The target is a Regulator of ribonuclease activity B domain-containing protein from Hirschia, possibly a single domain of it: MFNYPDDFDGEMLGHIRDDGSDMDQPMVIDFAIDAHPENIAEKVAAACKTQLATKGYQVEIIEPDPEDPEDDRWSVYCSIHMIPVYEEIVQIQQELHAIAEPLGGAADGWGTYGNAPENN

The starting binder is a nanobody, numbered sequentially along its chain rather than by an antibody scheme: QVQLVESGGGLVQPGGSLRLSCAASGFTISSYNLGWFRQDPGKEREFVAALQSRFGAIAYADSVKGRFTISRDNAKNTLYLQMNNPKPEDTAVYYCARMTAASSFSPDNDDFYWGQGTQVTVSS

Predicted complex (target, then binder):
Amino acid sequence: MFNYPDDFDGEMLGHIRDDGSDMDQPMVIDFAIDAHPENIAEKVAAACKTQLATKGYQVEIIEPDPEDPEDDRWSVYCSIHMIPVYEEIVQIQQELHAIAEPLGGAADGWGTYGNAPENN
Amino acid sequence: QVQLVESGGGLVQPGGSLRLSCAASGFTISSYNLGWFRQDPGKEREFVAALQSRFGAIAYADSVKGRFTISRDNAKNTLYLQMNNPKPEDTAVYYCARMTAASSFSPDNDDFYWGQGTQVTVSS
Repeated sequence: MFNYPDDFDGEMLGHIRDDGSDMDQPMVIDFAIDAHPENIAEKVAAACKTQLATKGYQVEIIEPDPEDPEDDRWSVYCSIHMIPVYEEIVQIQQELHAIAEPLGGAADGWGTYGNAPENN
Repeated sequence: QVQLVESGGGLVQPGGSLRLSCAASGFTISSYNLGWFRQDPGKEREFVAALQSRFGAIAYADSVKGRFTISRDNAKNTLYLQMNNPKPEDTAVYYCARMTAASSFSPDNDDFYWGQGTQVTVSS
């Protein structure tokens, strides 16, 4: 049984475990970067592609939906297939923030669908 | 200009309830991480609850888990703290914060924006 710290990363990891994911096996983790407006997203995505080139990330610019007030900013997602180890997740967020911050972006958390079998 | 204005504080009896509000202006609360902190006189602010807007993670300090609930109303641009079953040790000034994207809940982060605070007093 995994015990996680009382912060956002720990609460998310606990949620994923409790939803039935195997925390010893890899899953696709999407790391978000707030990178608004479009020109900032383009700079951040280019920097992520260059600096993470050999590490297995997929880098994607996410355009906001102008009709959704909760989705009103441009973002960059850096996604990787990894075992969800707390310390690595924290370190990745710090590394992404260091890339994004000088360009006007900021690391903005992460999410995953986990690795539990899908129910249809 | 970023502003956060807390309200709803006051005197409450143990076992009662109180809801704090934090009206935000100058930014859209759904785009930022948000938190509640509290402070006793002469002490540092301490973390109470936080809400991660993008992915919906919610974290609570151990001392308030199961009693307090953080929530928001995006249409009103307002953050809430529902305080159920308060105890005398919950007496403090409660502050709303716009937090950084990082997971740290340290109140020493210079990039946080703070409200003015609202006093909550739980009678002994």

The target site combines an exposed Phe8, on a helix near the N-terminus, with strands carrying Ala32, Ser75, Tyr77 and Asp108 through Gly111. Acidic residues, including Asp6, Glu11 and Glu70, lie around it. The nanobody approaches with all three CDR loops and some framework. Every structure and effect here is computed, and none has been confirmed by experiment.

Each mutant is built on the running best, initially the starting design, and compared with it. Mutations are always in the binder.

What happens when Ser31Thr in CDR1 is paired with Ala101Pro in CDR3?

Prediction: The pair is harmless, with no clear gain, and is not kept. Ser31 hydrogen-bonds to target Asp72, whereas threonine only grazes Asp72 and Glu70. Pro101 retains alanine's contact with target Asp108 and adds Ala106. A small loss and a small gain may cancel.

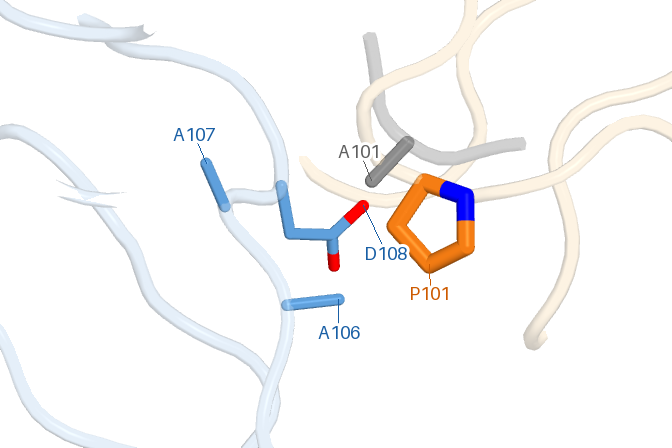
Ala101Pro beside target Ala106, Ala107 and Asp108, with the old side chain gray, the new one orange and target residues blue. Only one of the repeated predictions is pictured each time, with dashes for its possible hydrogen bonds; the discussion ignores those that don't recur across predictions.

How does Ser31Thr fare alongside Gln52Asn in CDR2?

Prediction: The calculation disfavors this mutant, and it is set aside. Gln52 lies against target Phe8, but the mutant cannot be placed reliably. Since Ser31Thr was tolerated in the previous pairing, suspicion falls on asparagine, which keeps the amide but has less reach.

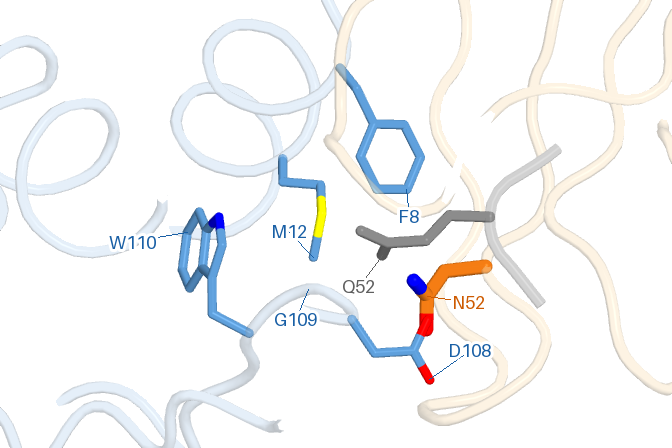
Gln52Asn near target Phe8, Gly109 and Trp110.

What do Ala102Pro and Ser106Leu, both in CDR3, do together?

Prediction: Predicted affinity is higher, and this mutant becomes the running best. Ala102 only brushes target Ala107, while proline rests against target Phe8 and Gln93. Position 106 has no consistent target contact as either residue.

The binder also shifts. Its framework Phe47 meets target Asp7 and Phe8, and its Gln52 hydrogen-bonds to the backbone of target Trp110. Binder Lys65 loses its salt bridge to target Asp6, and binder Ala101 leaves target Asp108. Proline may steady the loop while covering the aromatic ring, though leucine could contribute indirectly.

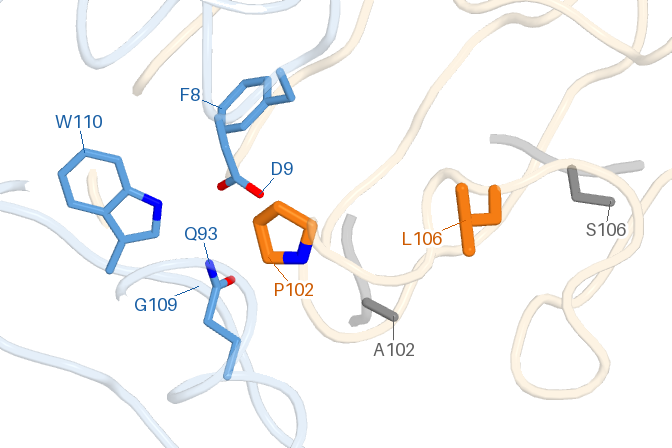
Ala102Pro and Ser106Leu, with target Phe8, Asp9, Gln93 and Trp110.

On this background, what comes of combining Gln52Asn with Ala101Pro?

Prediction: The result is a large predicted loss, so neither is kept. Asn52 still touches target Phe8 but lacks glutamine's contact with Gly109 and its hydrogen bond to the Trp110 backbone. Position 101 moves from target Gln93 to Ala107. Binder Phe47 also leaves target Phe8, and binder Phe55 leaves target Asp30. Both mutants containing Asn52 fare poorly, suggesting that glutamine's length matters.

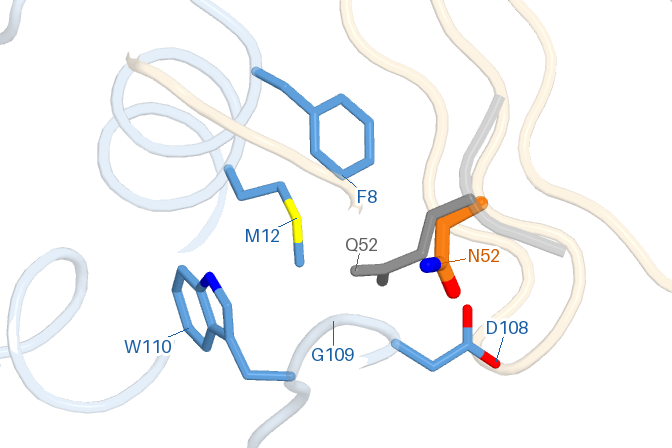
Gln52Asn with target Phe8 and the stretch from Asp108 to Trp110.

What is the effect of Ala50Leu in CDR2 with Asp111Glu in CDR3?

Prediction: The pair is strongly disfavored by the calculation and is dropped. Ala50 sits against target Phe8, and binder Asp111 hydrogen-bonds to target His97. The mutant has no dependable binding position. Leucine may crowd Phe8, or the longer acid may misplace the hydrogen bond.

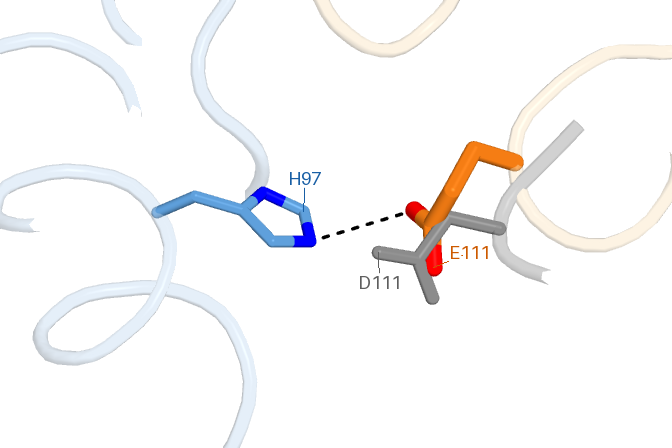
Asp111Glu beside target His97.

How does the binder respond to Tyr32Trp in CDR1 and Ser103Asp in CDR3?

Prediction: These mutations are predicted to be very harmful together, and the running best stands. Tyr32 makes only glancing contact with target Arg73, and Ser103 lies against target Gln94. The mutant's placement is uncertain. Tryptophan's bulk could interfere, as could another negative charge facing an acidic target.

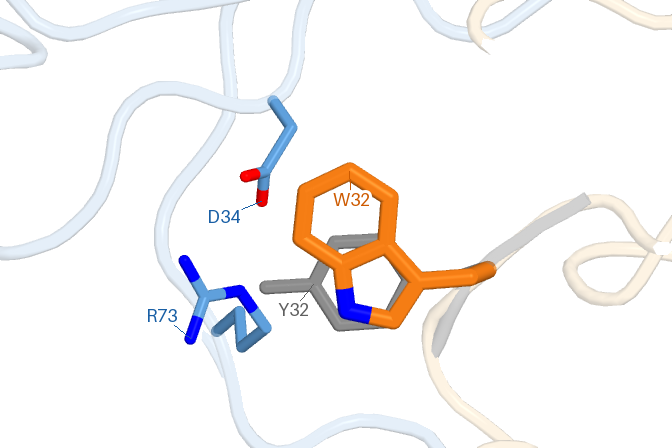
Tyr32Trp laid onto the earlier design's pose, near target Asp34 and Arg73.

What follows from Ala50Gly in CDR2 and Phe105Trp in CDR3?

Prediction: Predicted affinity is essentially unchanged, and the pair is not adopted. Without alanine's methyl group, position 50 nearly loses touch with target Phe8. Trp105 contacts that ring just as phenylalanine does. Either both changes are tolerated or their effects offset each other.

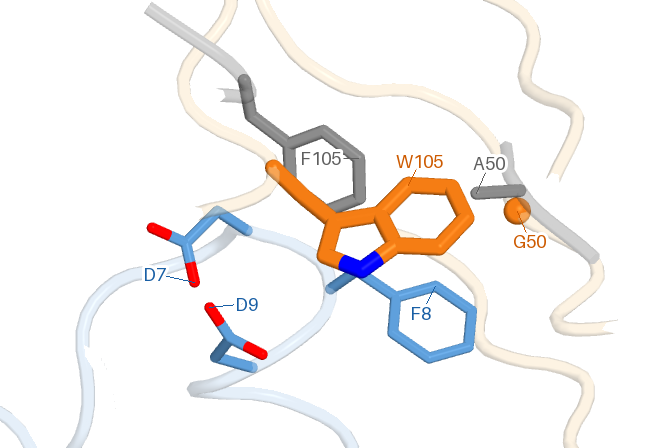
Phe105Trp and Ala50Gly around target Asp7, Phe8 and Asp9.

What about Tyr32Phe in CDR1 together with Arg54Glu in CDR2?

Prediction: Predicted affinity is far lower, and the mutant is discarded. Arg54 lies along target Ala32 and Tyr77, hydrogen-bonds to Ser75 and forms a salt bridge with Asp108. No reliable complex emerges for the mutant. Putting an acid opposite Asp108 seems a likelier cause than removing the hydroxyl from binder Tyr32, which scarcely reaches the target.

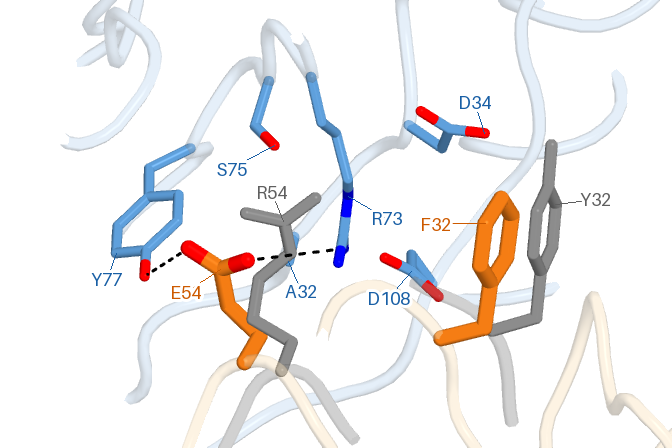
Arg54Glu and Tyr32Phe, with target Arg73, Ser75, Tyr77 and Asp108.

How does Ser31Thr perform with Thr100Glu in CDR3?

Prediction: This is a predicted loss, and neither mutation carries forward. Position 31 trades its hydrogen bond to target Asp72 for a backbone-mediated one to Arg73. Thr100 touches target His97, but glutamate finds no lasting partner. Binder Phe47 also comes away from target Asp7 and Phe8. The added acid may unsettle the fit, although its effect is not isolated.

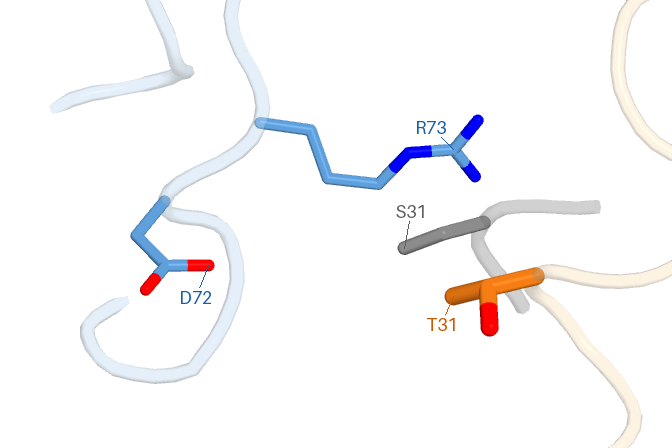
Ser31Thr near target Asp72 and Arg73.

What results from Arg54Leu in CDR2 combined with Phe105Trp?

Prediction: The calculation strongly disfavors the combination, which is not kept. The modelled complex is too uncertain to show new contacts. Trp105 was tolerated earlier, which points toward position 54. Leucine is nonpolar and cannot replace arginine's hydrogen bond to target Ser75 or its salt bridge to Asp108.

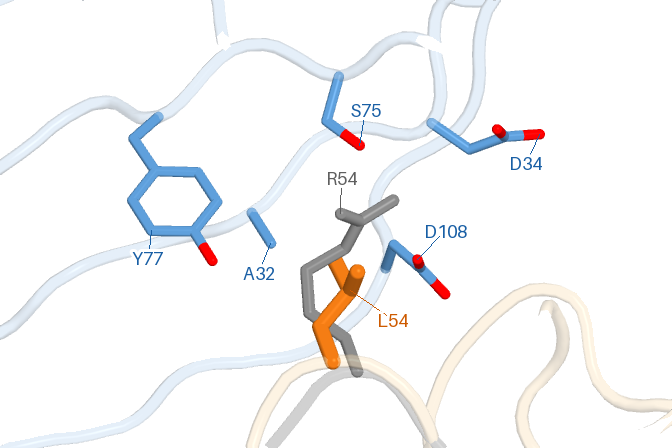
Arg54Leu facing target Ala32, Ser75, Tyr77 and Asp108.

Where do Asn33Arg in CDR1 and Phe55Gly in CDR2 lead?

Prediction: They bring a large predicted loss, leaving the running best in place. Asn33 hydrogen-bonds to target Asp108, while Phe55 covers target Asp30, Ala32, Tyr77 and Gly109 through Gly111. The mutant settles into no convincing position. Glycine gives up a whole ring that suits this glycine-rich strand surface, and arginine may be too long for position 33.

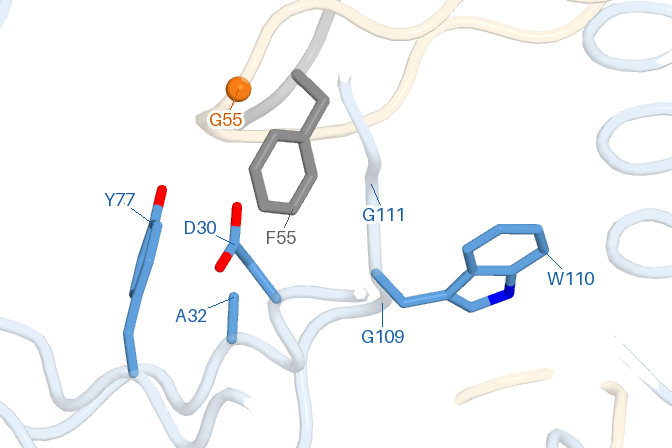
Phe55Gly over target Ala32, Tyr77 and Gly109 through Gly111.

What do Tyr32Lys in CDR1 and Phe105His in CDR3 produce?

Prediction: The change is predicted to be harmless but no improvement, so it is left behind. Lys32 loses tyrosine's faint contact with target Arg73. His105 touches target Val90 in place of Phe8, and the backbone of binder Asp62 gains a hydrogen bond to target Glu11. Neither original side chain appears essential.

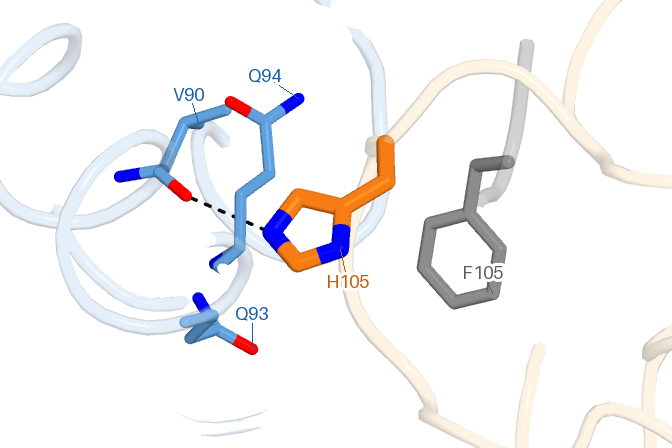
Phe105His near target Val90, Gln93 and Gln94, with the old binder laid onto the new pose.

What happens with Ala57Phe in CDR2 and Asp110Ser in CDR3?

Prediction: The calculation favors this mutant, and both mutations enter the running best. Ala57 reaches only target Met12, whereas phenylalanine spreads across Phe8, Glu11, Met12 and His15 on the helix. Binder Tyr32 gains contact with target Arg73, while binder Phe55 loses target Gly109.

Covering more of this partly nonpolar helix face is a plausible reason. Position 110 has no stable target contact before or after, but removing its negative charge could also help near an acidic protein.

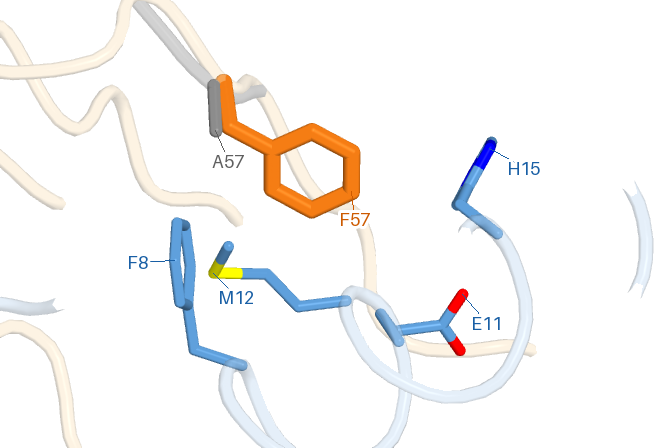
Ala57Phe beside target Phe8, Glu11, Met12 and His15.

How do the CDR3 mutations Pro102His and Ser104Arg affect the design?

Prediction: Predicted affinity falls sharply, and both are rejected. Pro102 contacts target Phe8, but histidine lies against His97 instead. Ser104 hydrogen-bonds to target Tyr86, whereas arginine rests on Val90. Binder Ser103 loses its hydrogen bond to target Asp9, and binder Thr100 leaves target Ala106. The larger side chains seem to rearrange a closely fitted loop.

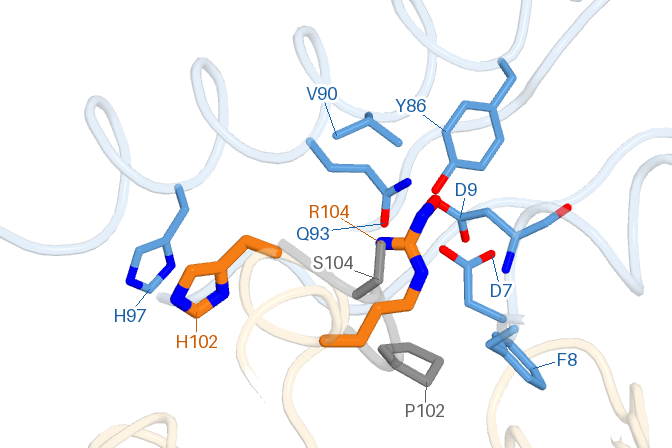
Ser104Arg and Pro102His, with target Phe8, Tyr86, Val90 and His97.

What is the outcome of Arg54Ile in CDR2 with Ser104Thr in CDR3?

Prediction: The pair is predicted to be harmful and is not retained. Ile54 keeps contact with target Ala32 but loses Tyr77 and the polar links to Ser75 and Asp108. Thr104 gives up the hydrogen bond to target Tyr86 and just skims Asp7. A new hydrogen bond from the backbone of binder Phe105 to target Gln94 apparently does not compensate.

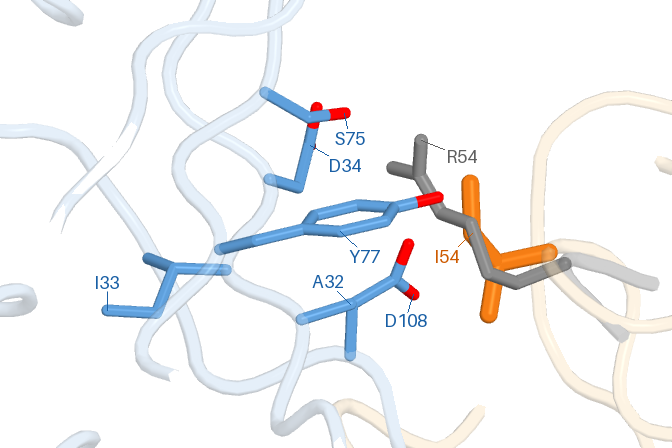
Arg54Ile near target Ala32, Ser75, Tyr77 and Asp108.

How does the design take Ala59Gln in CDR2 and Pro102Gln in CDR3?

Prediction: A large predicted loss rules this mutant out. Ala59 nestles against target Phe8 and Glu11, and Pro102 also borders Phe8. The new arrangement cannot be modelled with confidence. Long polar side chains may fit poorly where compact nonpolar ones enclose the ring, though either mutation could be responsible.

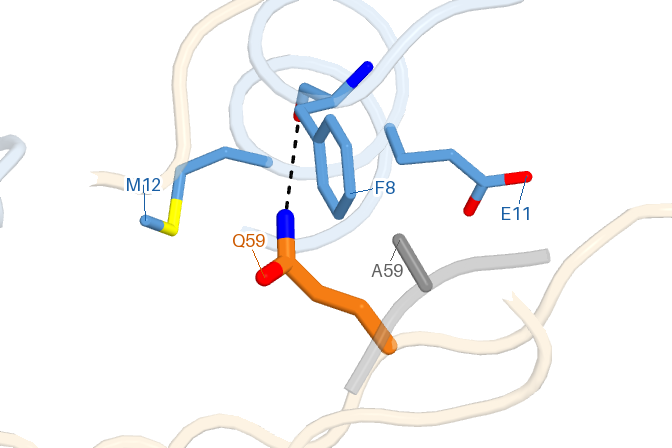
Ala59Gln beside target Phe8, Glu11 and Met12.

What does Asn33Thr in CDR1 do in combination with Ala101Pro?

Prediction: The pair is predicted to be helpful and joins the running best. Asn33 hydrogen-bonds to the side chain and backbone of target Asp108, while threonine contacts Phe8 instead. Pro101, lacking a backbone NH, has no equivalent of alanine's backbone hydrogen bond with target Ala107, but lies against Gln93, His97 and Ala107.

Binder Pro102 gains target Asp108 and Gly109, and binder Arg54 fits more closely against Asp108. Binder Tyr32 leaves target Arg73, and binder Gln52 loses its bond to target Trp110. Closer packing seems to outweigh the lost hydrogen bonds. Ala101Pro brought no gain in earlier pairings, so any benefit probably depends on its neighbors.

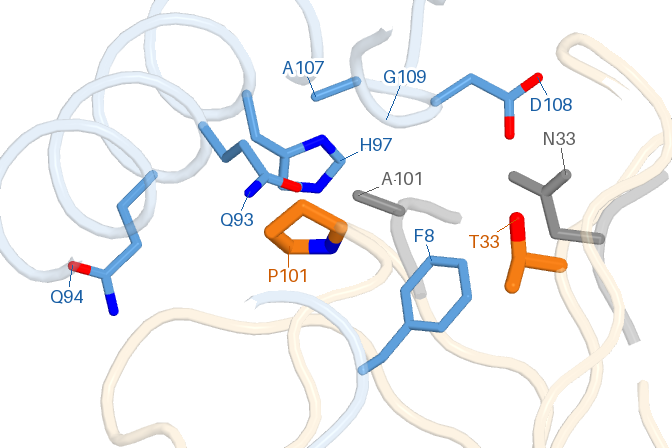
Ala101Pro and Asn33Thr, with target Phe8, Gln93, His97, Ala107 and Asp108.

What happens when the reversal Thr33Asn is paired with Ala59Ile in CDR2?

Prediction: The mutant is heavily disfavored by the calculation and is not kept. Thr33 and Ala59 both touch target Phe8, and the altered binder has no trustworthy placement. Asn33 worked in earlier designs, so crowding by isoleucine is a reasonable suspect, although asparagine may also be less suitable now that Pro101 is present.

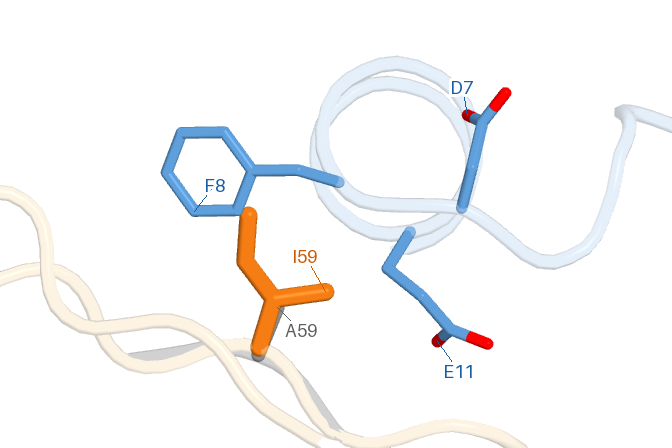
Ala59Ile laid onto the earlier design's pose, near target Asp7, Phe8 and Glu11.

The best design overall carries Asn33Thr, Ala57Phe, Ala101Pro, Ala102Pro, Ser106Leu and Asp110Ser. Its predicted affinity is far higher than the starting design's, and its interface is modelled with confidence.

Final sequence: QVQLVESGGGLVQPGGSLRLSCAASGFTISSYTLGWFRQDPGKEREFVAALQSRFGFIAYADSVKGRFTISRDNAKNTLYLQMNNPKPEDTAVYYCARMTPPSSFLPDNSDFYWGQGTQVTVSS

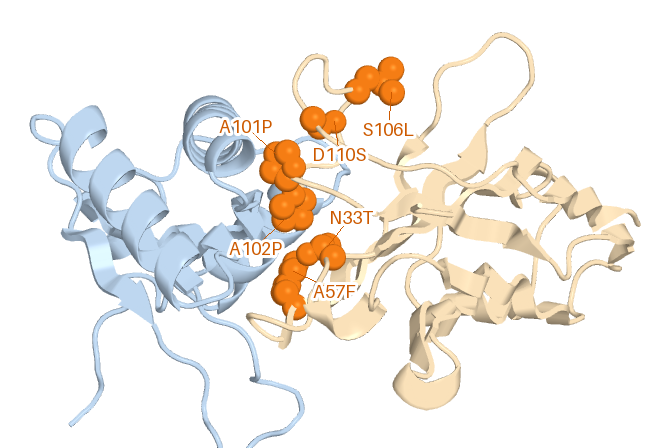
The whole final complex, with the target pale blue, the binder pale orange and side chains that differ from the start shown as orange spheres.

The predictions favor a binder that encloses target Phe8. Binder Thr33, Phe47, Ala50, Gln52, Phe57, Ala59 and Pro102 form that enclosure. Small side chains appear to suit positions 50 and 59, position 52 prefers glutamine to asparagine, and position 57 has room for an aromatic ring along the target helix.

On the target's strands, the predictions favor arginine at binder position 54, pairing with target Asp108 and Ser75, and an aromatic at 55, covering target Ala32, Tyr77, Trp110 and Gly111. In CDR3, they favor prolines at 101 and 102 in this setting, followed by small polar residues. Binder position 105 accepts different rings.

Mutations to avoid, as far as paired changes can show, are those that crowd target Phe8, replace binder Arg54, strip the ring from binder Phe55, enlarge binder positions 102 through 104, or add negative charge facing this acidic target.